Antibody variants against parvalbumin alpha

The surface covered by this antibody Fv lies mostly on the N-terminal helices of parvalbumin alpha from Triakis semifasciata, with a nearby loop at its edge. All structures and outcomes here are computational predictions, not experimental measurements.

Target: PMTKVLKADDINKAISAFKDPGTFDYKRFFHLVGLKGKTDAQVKEVFEILDKDQSGFIEEEELKGVLKGFSAHGRDLNDTETKALLAAGDSDHDGKIGADEFAKMVAQA

Starting design: VH: QITLKESGPTLVKPTQTLTLTCTVSGFPPGDLLAHWIRQPPGKALEWLGVIYVDDFKDYNAAFMSRLTITKDNSKNQVVLTMNNMDPVDTATYYCARLGDFREAFAYWGQGTLVTVSS VL: DIQMTQSPSSLSASVGDRVTITCKASQDIDDDLAWYQQKPGKAPKLLIYDASTRQTGVPDRFSGSGYGTDFTFTISSLQPEDIATYFCQQSDWDVYTFGQGTKLEIK

The two are predicted to dock like this:
């Protein structure tokens, strides 16, 4: 589970901060959840937890539920939030986010 | 290590406002947060709410109309305010923290019994 | 809200006995369950989290198991100092909900 890498109350506060639909901001979320300042290995571990089918990529449909990858209490992102998140991470425009792209999103946040 | 201690009045009259203070120590600078949990005599624990490091808050829906949690980082204090106290609110009040990597309360204050009586 | 129902509500056993306490959730909570020990006049002490993981410093005689809705807490060989109330806590639904407790006495 995500709590093997991230602190439980960091996850809880990050989910709480964005509980209202339409308010999600991935840079602020990565800061609040405690990803900023983690090692490359820890960031990859978070990515692997989010990549449920272990395909090496997080696709748009999986991004809709990305907050649930952090906590069972996480809401779904709405379409606008999902597309904004994908656009921020999908630098090669293949409709998905790979491990390297995810690491860049964390580093730039 | 993290330690917590509750302080405040032990007797409150019905309709009055309860204010309890949790003093937290042993955490890294900028890591002040605490949960409030109460236990009526002989009954199950009830989670009341939390204030996080970045001042976000979550409250138990059953209490949220009467409950405010605040903090003072300079004093390492987390403050519970509960309005319109009633005898059913008689309980031992604890402040607590989760263990770092688990959704379970590893750190507890000693608790303070608050009696609500005329 | 998720209801946590413990069985039995009280229990008497002898030193050395195996003690089993159960906790049932009204909805599936995966393995997001913790067990606590509380002695009279004291704050709860965390024993088990994630259904089966022992908190640091907790003796091996304490164990937990379960997934979904049915959870079991076991003391393999009861010791005199284990007189306490034991209760479960869920963390998957409606934030945190606690069981009503099982009062354990030594014969």
């Amino acid at each position: 589970p995500m709590t093997k890498v991230l602190k439980a109350d960091d996850i809880n506060k990050a989910i709480s901060a964005f509980k209202d639909p339409g308010t999600f901001d991935y840079k602020r979320f990565f800061h609040l959840v405690g990803l900023k300042g983690k090692t490359d290995a820890q960031v990859k571990e978070v990515f692997e937890i989010l990549d449920k089918d272990q395909s090496g990529f997080i696709e748009e449909e999986e991004l809709k539920g990305v907050l649930k990858g952090f906590s069972a209490h996480g809401r779904d992102l709405n379409d606008t939030e999902t597309k904004a998140l994908l656009a921020a991470g999908d630098s090669d425009h293949d409709g998905k986010i790979g491990a390297d792209e995810f690491a860049k999103m964390v580093a730039q946040a | 290590q993290i330690t917590l201690k509750e302080s405040g009045p032990t007797l409150v009259k019905p309709t009055q406002t309860l204010t309890l203070t949790c003093t937290v120590s042993g955490f890294p600078p900028g890591d002040l947060l605490a949960h409030w949990i109460r236990q009526p005599p002989g009954k199950a624990l009830e989670w009341l709410g939390v204030i996080y490091v970045d001042d976000f808050k979550d409250y138990n829906a059953a209490f949220m109309s009467r409950l405010t949690i605040t903090k003072d980082n300079s004093k390492n204090q987390v403050v519970l305010t509960m309005n319109n106290m009633d005898p059913v609110d008689t309980a031992t009040y604890y402040c607590a923290r989760l263990g770092d990597f688990r959704e379970a309360f590893a750190y507890w204050g000693q608790g303070t019994l608050v009696t609500v009586s005329s | 809200d998720i209801q946590m129902t413990q069985s039995p509500s009280s229990l008497s056993a002898s030193v050395g006995d195996r003690v089993t306490i159960t906790c049932k959730a009204s909805q599936d909570i995966d393995d997001d369950l913790a067990w606590y020990q509380q002695k009279p006049g004291k704050a709860p002490k965390l024993l088990i989290y994630d259904a089966s993981t022992r908190q640091t410093g907790v003796p091996d005689r304490f164990s937990g198991s379960g997934y979904g809705t049915d959870f079991t807490f076991t003391i393999s060989s009861l010791q005199p100092e284990d007189i306490a109330t034991y209760f479960c806590q869920q963390s998957d639904w409606d934030v945190y909900t606690f069981g009503q407790g099982t009062k354990l006495e030594i014969k």

Binder residues are marked HC (heavy chain) or LC (light chain) and numbered sequentially along each chain. Unmarked residues belong to the target. Each candidate is built on and compared with the baseline, the best design so far.

1. HC L33 rests on D9, HC V53 grazes K13, and HC F101 covers T3, V5, L6 and K7. What does HC L33→T/V53→D/F101→Y do? It is expected to help and becomes the baseline. HC T33 and HC Y101 keep the same partners, while HC D53 forms a salt bridge with K13. That charge pairing may contribute, though no change is tested alone.

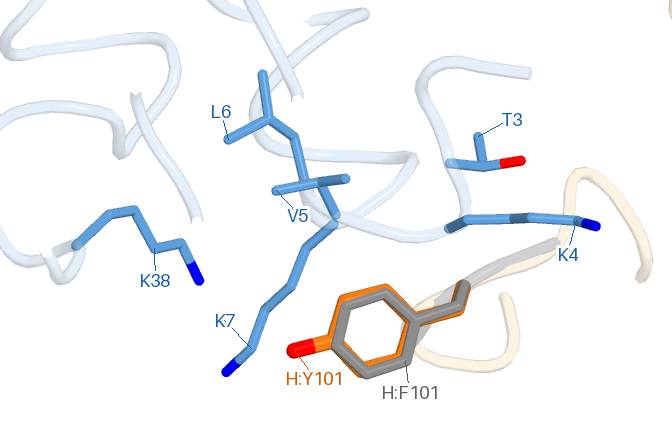
HC F101→Y beside T3 through K7, with the old side chain gray, the new one orange and target residues blue. Throughout, dashed lines are the polar contacts of just the one model drawn; only those that persist from model to model count as bonds in the text.

2. What follows from HC Y101→K/E103→Q, given that the tyrosine covers T3, V5, L6 and K7, and the glutamate touches A8 and hydrogen-bonds to N12? Predicted binding is about the same, so the baseline stays. HC K101 makes hydrogen bonds involving backbone at T3 and K4, and HC Q103 still bonds to N12. New polar contacts, including a salt bridge from HC D31 to K7, may offset the missing ring.

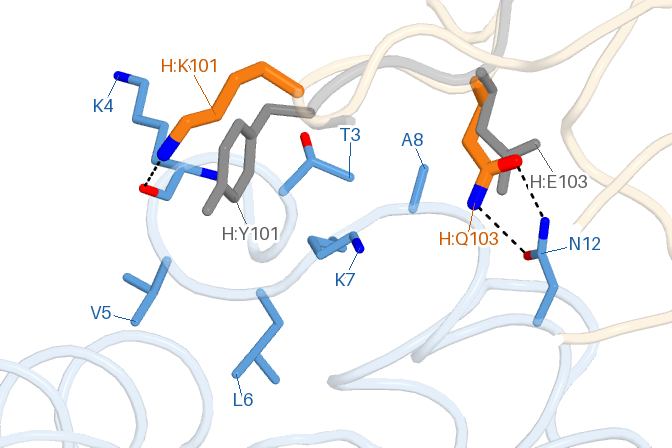
HC Y101→K/E103→Q with T3 through A8 and N12.

3. HC F56 lies against K13, A17 and L32, and HC Y101 against T3, V5, L6 and K7. How does HC F56→I/Y101→F fare? It brings a slight predicted gain and is carried forward. HC I56 adds S16, while HC F101 loses V5. The branched isoleucine may fit the helix better, but its share is uncertain.

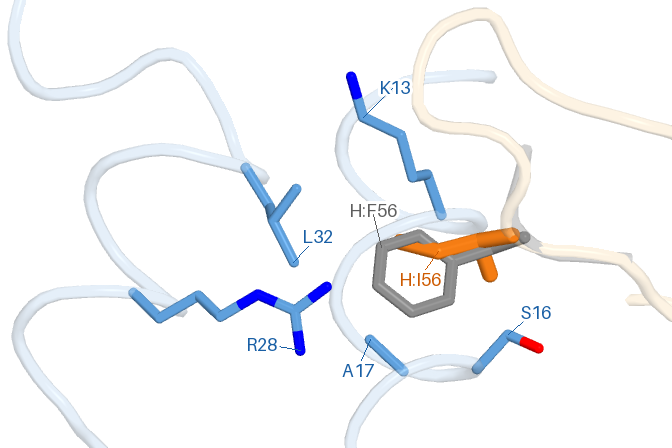
HC F56→I among K13, S16, A17 and L32.

4. HC G30 has no stable partner, HC D53 and HC D54 form salt bridges with K13, and HC D54 also touches L32. What about HC G30→D/D53→F/D54→G? The predicted loss is large, and the baseline stands. HC F53 only brushes K13, and neither HC D30 nor HC G54 engages the target. Stripping the negative charge from around this lysine is the likely cost.

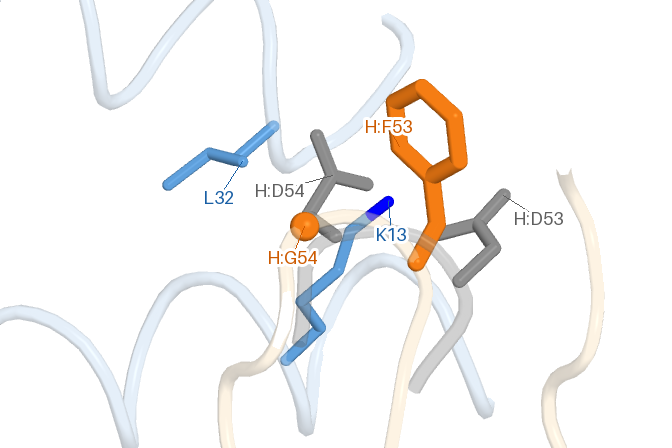
HC D53→F/D54→G near K13 and L32.

5. Does HC T33→L/E103→S matter, when the threonine meets D9 and the glutamate meets A8 and N12? The prediction hardly moves, and neither change is kept. HC L33 still touches D9, but the short HC S103 loses the N12 hydrogen bond, and HC D54 loses its salt bridge. New backbone bonds from LC D92 and LC W93 to H73 may compensate.

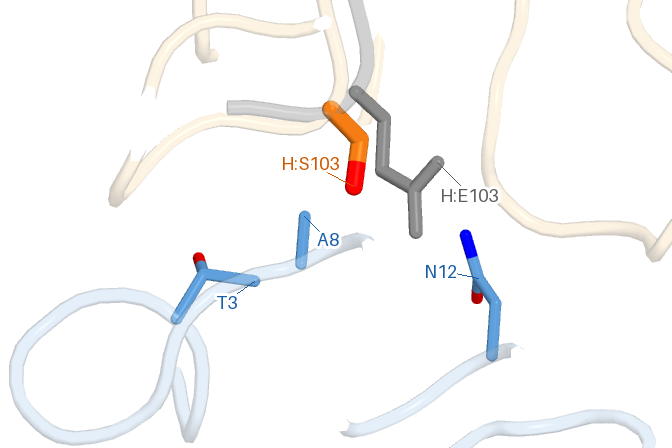
HC E103→S with T3, A8 and N12.

6. HC I56 nestles among K13, S16, A17 and L32, and LC Y96 hydrogen-bonds to N12. What is the effect of HC I56→D/LC Y96→S? The pair is expected to hurt and is dropped. HC D56 only skims the helix, and LC S96 makes no lasting contact. Aspartate probably suits this partly nonpolar patch poorly, and serine seems too short to reach N12.

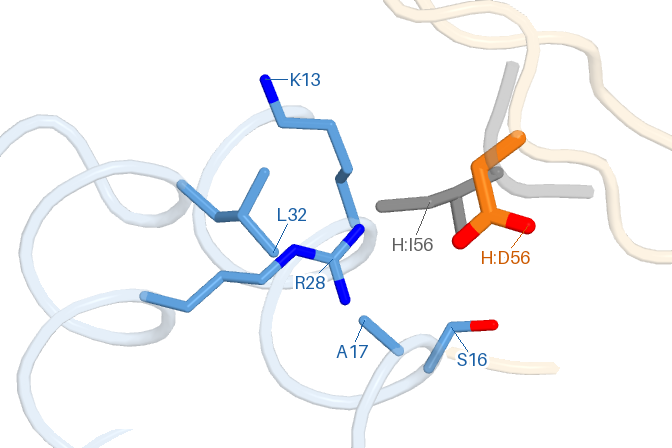
HC I56→D facing K13, S16, A17 and L32.

7. LC D92 touches H73, while LC D94 has no regular partner. Where does LC D92→N/D94→I lead? Predicted binding stays about level, leaving the baseline in place. LC N92 makes a backbone hydrogen bond to H73, and LC I94 leans on that histidine. Meanwhile HC I56 loses S16 and A17, which may cancel any benefit.

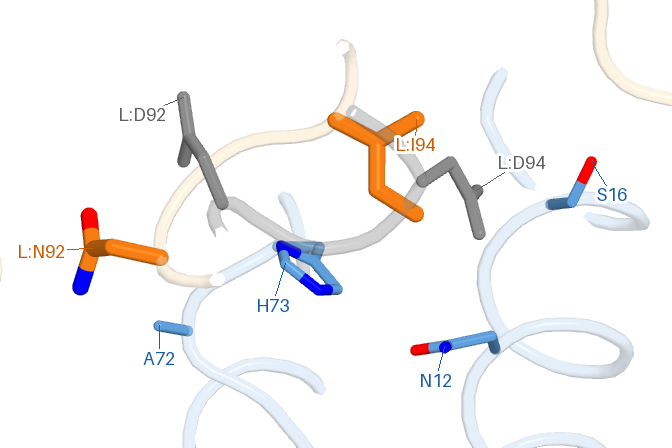
LC D92→N/D94→I with N12, S16, A72 and H73.

8. HC Y52 lies along D9, N12 and K13, and HC D100 touches K7 and bonds backbone to backbone with A8. How does HC Y52→W/D100→W compare? It gives a predicted loss and is set aside. HC W52 adds hydrogen bonding to D9 and reaches S16, while HC W100 keeps the old contacts. These contacts do not explain the loss, though the added bulk may disturb neighbors: HC I56 loses S16 and HC E103 loses A8.

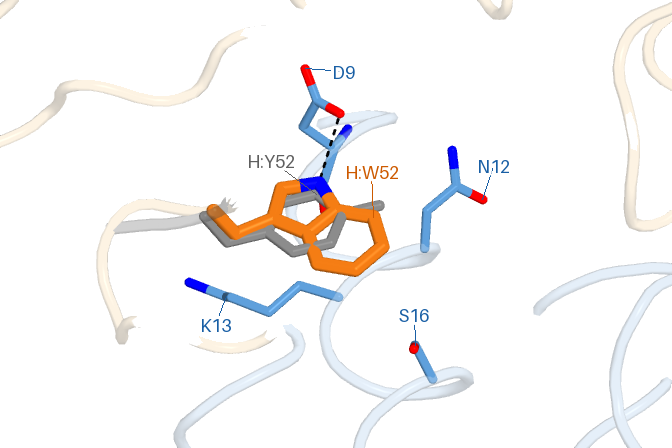
HC Y52→W beside D9, N12, K13 and S16.

9. HC D54 pairs with K13 and touches L32, LC D94 lacks a steady partner, and LC Y96 bonds to N12. What comes of HC D54→W/LC D94→N/LC Y96→L? It is expected to hurt greatly, so the baseline holds. HC W54 settles on H31 and L32, LC N94 grazes H73, and LC L96 disengages. Losing the salt bridge and the N12 bond together is a plausible cause.

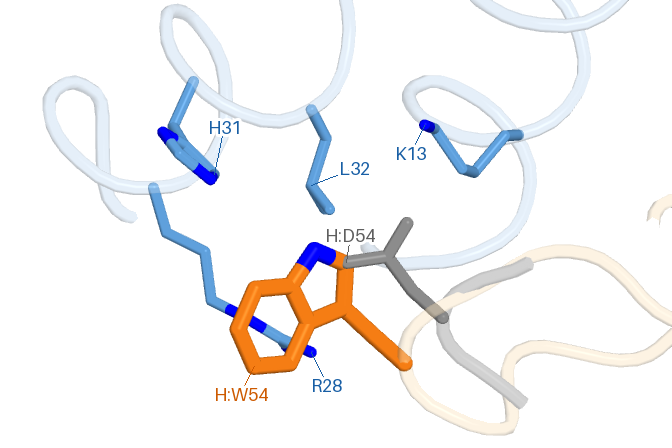
HC D54→W with K13, R28, H31 and L32.

10. With HC F101 on T3, L6 and K7, and LC D94 still unengaged, what does HC F101→Y/LC D94→E do? A slight predicted gain makes it the baseline. HC Y101 regains V5, and LC E94 lies against H73, joining LC D92 and LC W93 in backbone hydrogen bonds to it. Either the fuller ring contact or glutamate's longer reach could be responsible.

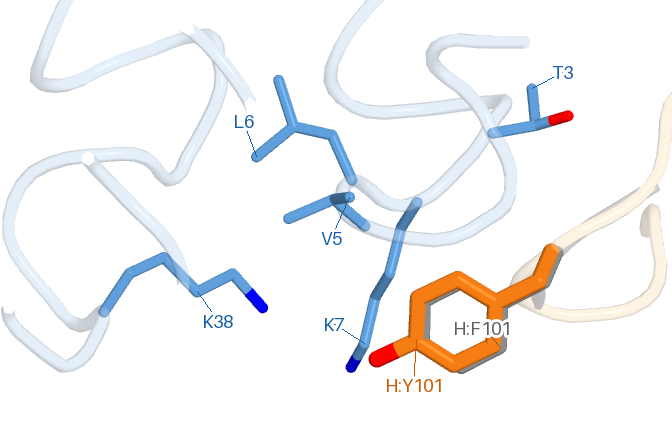
HC F101→Y against T3, V5, L6 and K7.

11. LC D32 has no consistent contact, while LC D92 and LC W93 make backbone bonds to H73. How does LC D32→E/D92→N/W93→S turn out? It is expected to help slightly and is carried forward. The new residues only brush A72 or H73, and the backbone bonds disappear, including that of LC E94. The contacts offer no explanation for this gain.

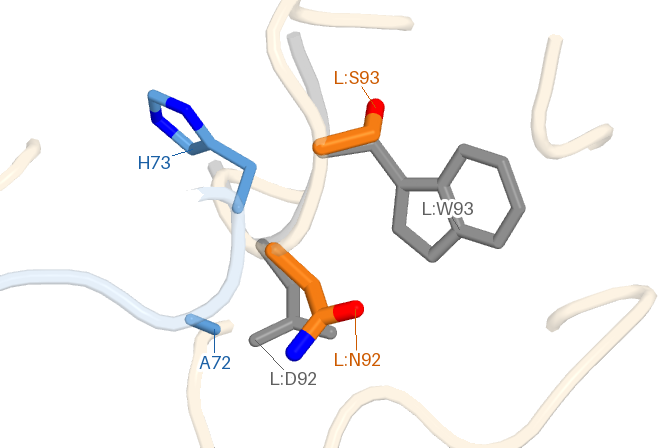
LC D92→N/W93→S near A72 and H73.

12. HC K57 makes a backbone bond to S16, HC D100 meets K7 and A8, and LC N92 skims A72 and H73. What happens with HC K57→Y/HC D100→Y/LC N92→Q? The prediction is essentially unchanged, and the baseline remains. The backbone bond of HC Y57 shifts to K19, while HC Y100 and LC Q92 keep their partners. Elsewhere, HC R97 gains a salt bridge to D9, perhaps balancing the lost links from HC H35 to D9 and HC D53 to K13.

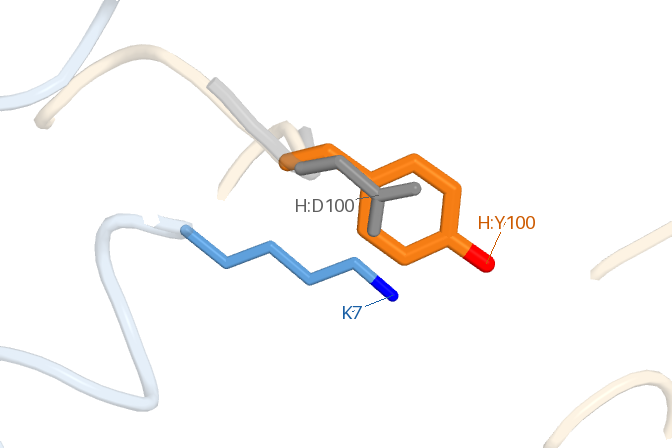
HC D100→Y next to K7.

13. HC Y52 spans D9, N12 and K13, HC D100 meets K7 and A8, and HC Y101 covers T3, V5, L6 and K7. What does HC Y52→H/D100→Q/Y101→Q bring? The result is a large predicted loss, and it is not kept. HC H52 loses D9, HC Q100 retains only the A8 backbone bond, and HC Q101 meets only T3. Thinner packing across this stretch is the probable reason.

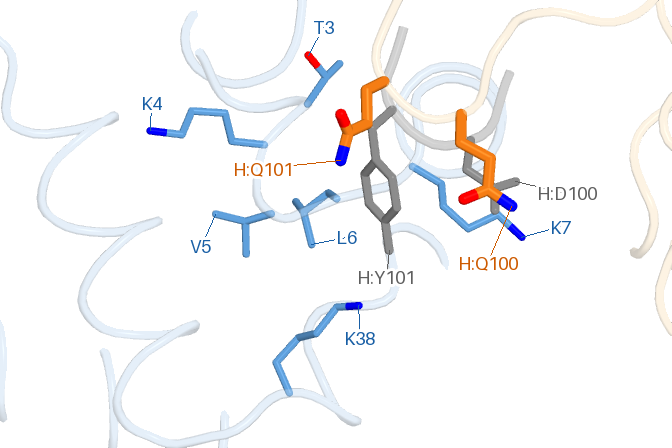
HC D100→Q/Y101→Q alongside T3 through K7.

14. HC Y101 lies over T3, V5, L6 and K7, and LC Y96 bonds to N12. What about HC Y101→I/LC Y96→S? It is expected to hurt badly and is discarded. HC I101 makes just a backbone bond to T3, LC S96 loses contact, and HC E103 also releases N12. The cost probably combines lost ring packing with lost hydrogen bonding.

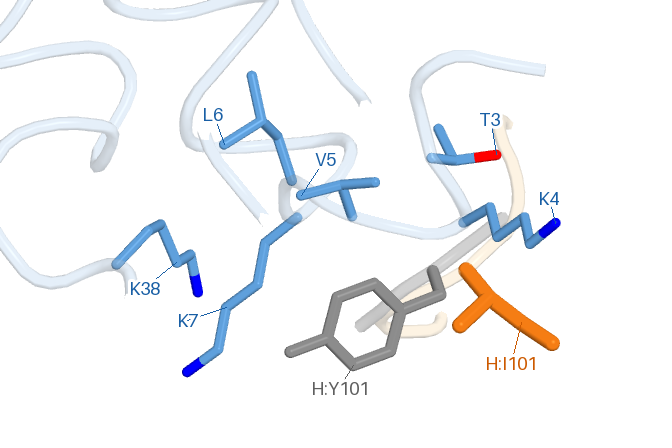
HC Y101→I with T3 through K7 and K38.

The best design is candidate 11, a large predicted gain over the start. It carries HC L33→T/V53→D/F56→I/F101→Y and LC D32→E/D92→N/W93→S/D94→E.

Final design: VH: QITLKESGPTLVKPTQTLTLTCTVSGFPPGDLTAHWIRQPPGKALEWLGVIYDDDIKDYNAAFMSRLTITKDNSKNQVVLTMNNMDPVDTATYYCARLGDYREAFAYWGQGTLVTVSS VL: DIQMTQSPSSLSASVGDRVTITCKASQDIDDELAWYQQKPGKAPKLLIYDASTRQTGVPDRFSGSGYGTDFTFTISSLQPEDIATYFCQQSNSEVYTFGQGTKLEIK

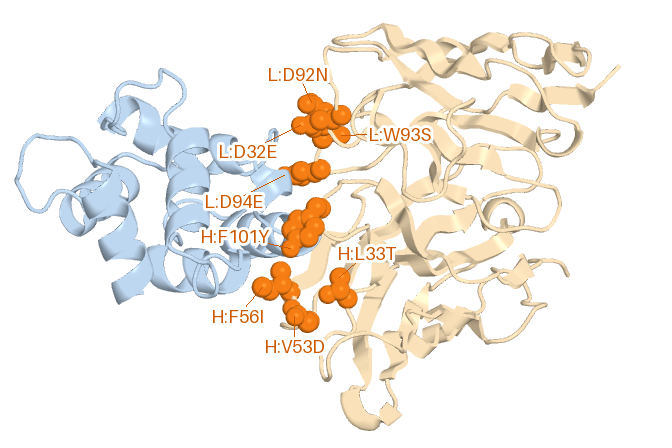
The final complex, with the target pale blue, the binder pale orange and side chains that differ from the start as orange spheres.

The predictions favor acidic side chains facing the target's lysines: HC D53 and HC D54 at K13, with the unvaried HC D58 at K19. They also favor a nonpolar residue at HC 56 against A17 and L32, tyrosine at HC 52 along the helix, and tyrosine at LC 96 reaching N12. An aromatic ring at HC 101 covers the N-terminal stretch, although lysine holds level there when paired with HC Q103.

HC 103 and the light-chain residues near H73 appear more tolerant, and extra bonds to H73 do not reliably improve predicted binding. The predictions argue against replacing HC D54, HC Y52 or LC Y96, putting aspartate at HC 56, or using glutamine or isoleucine at HC 101. Because every candidate combines changes, each of these preferences remains an inference.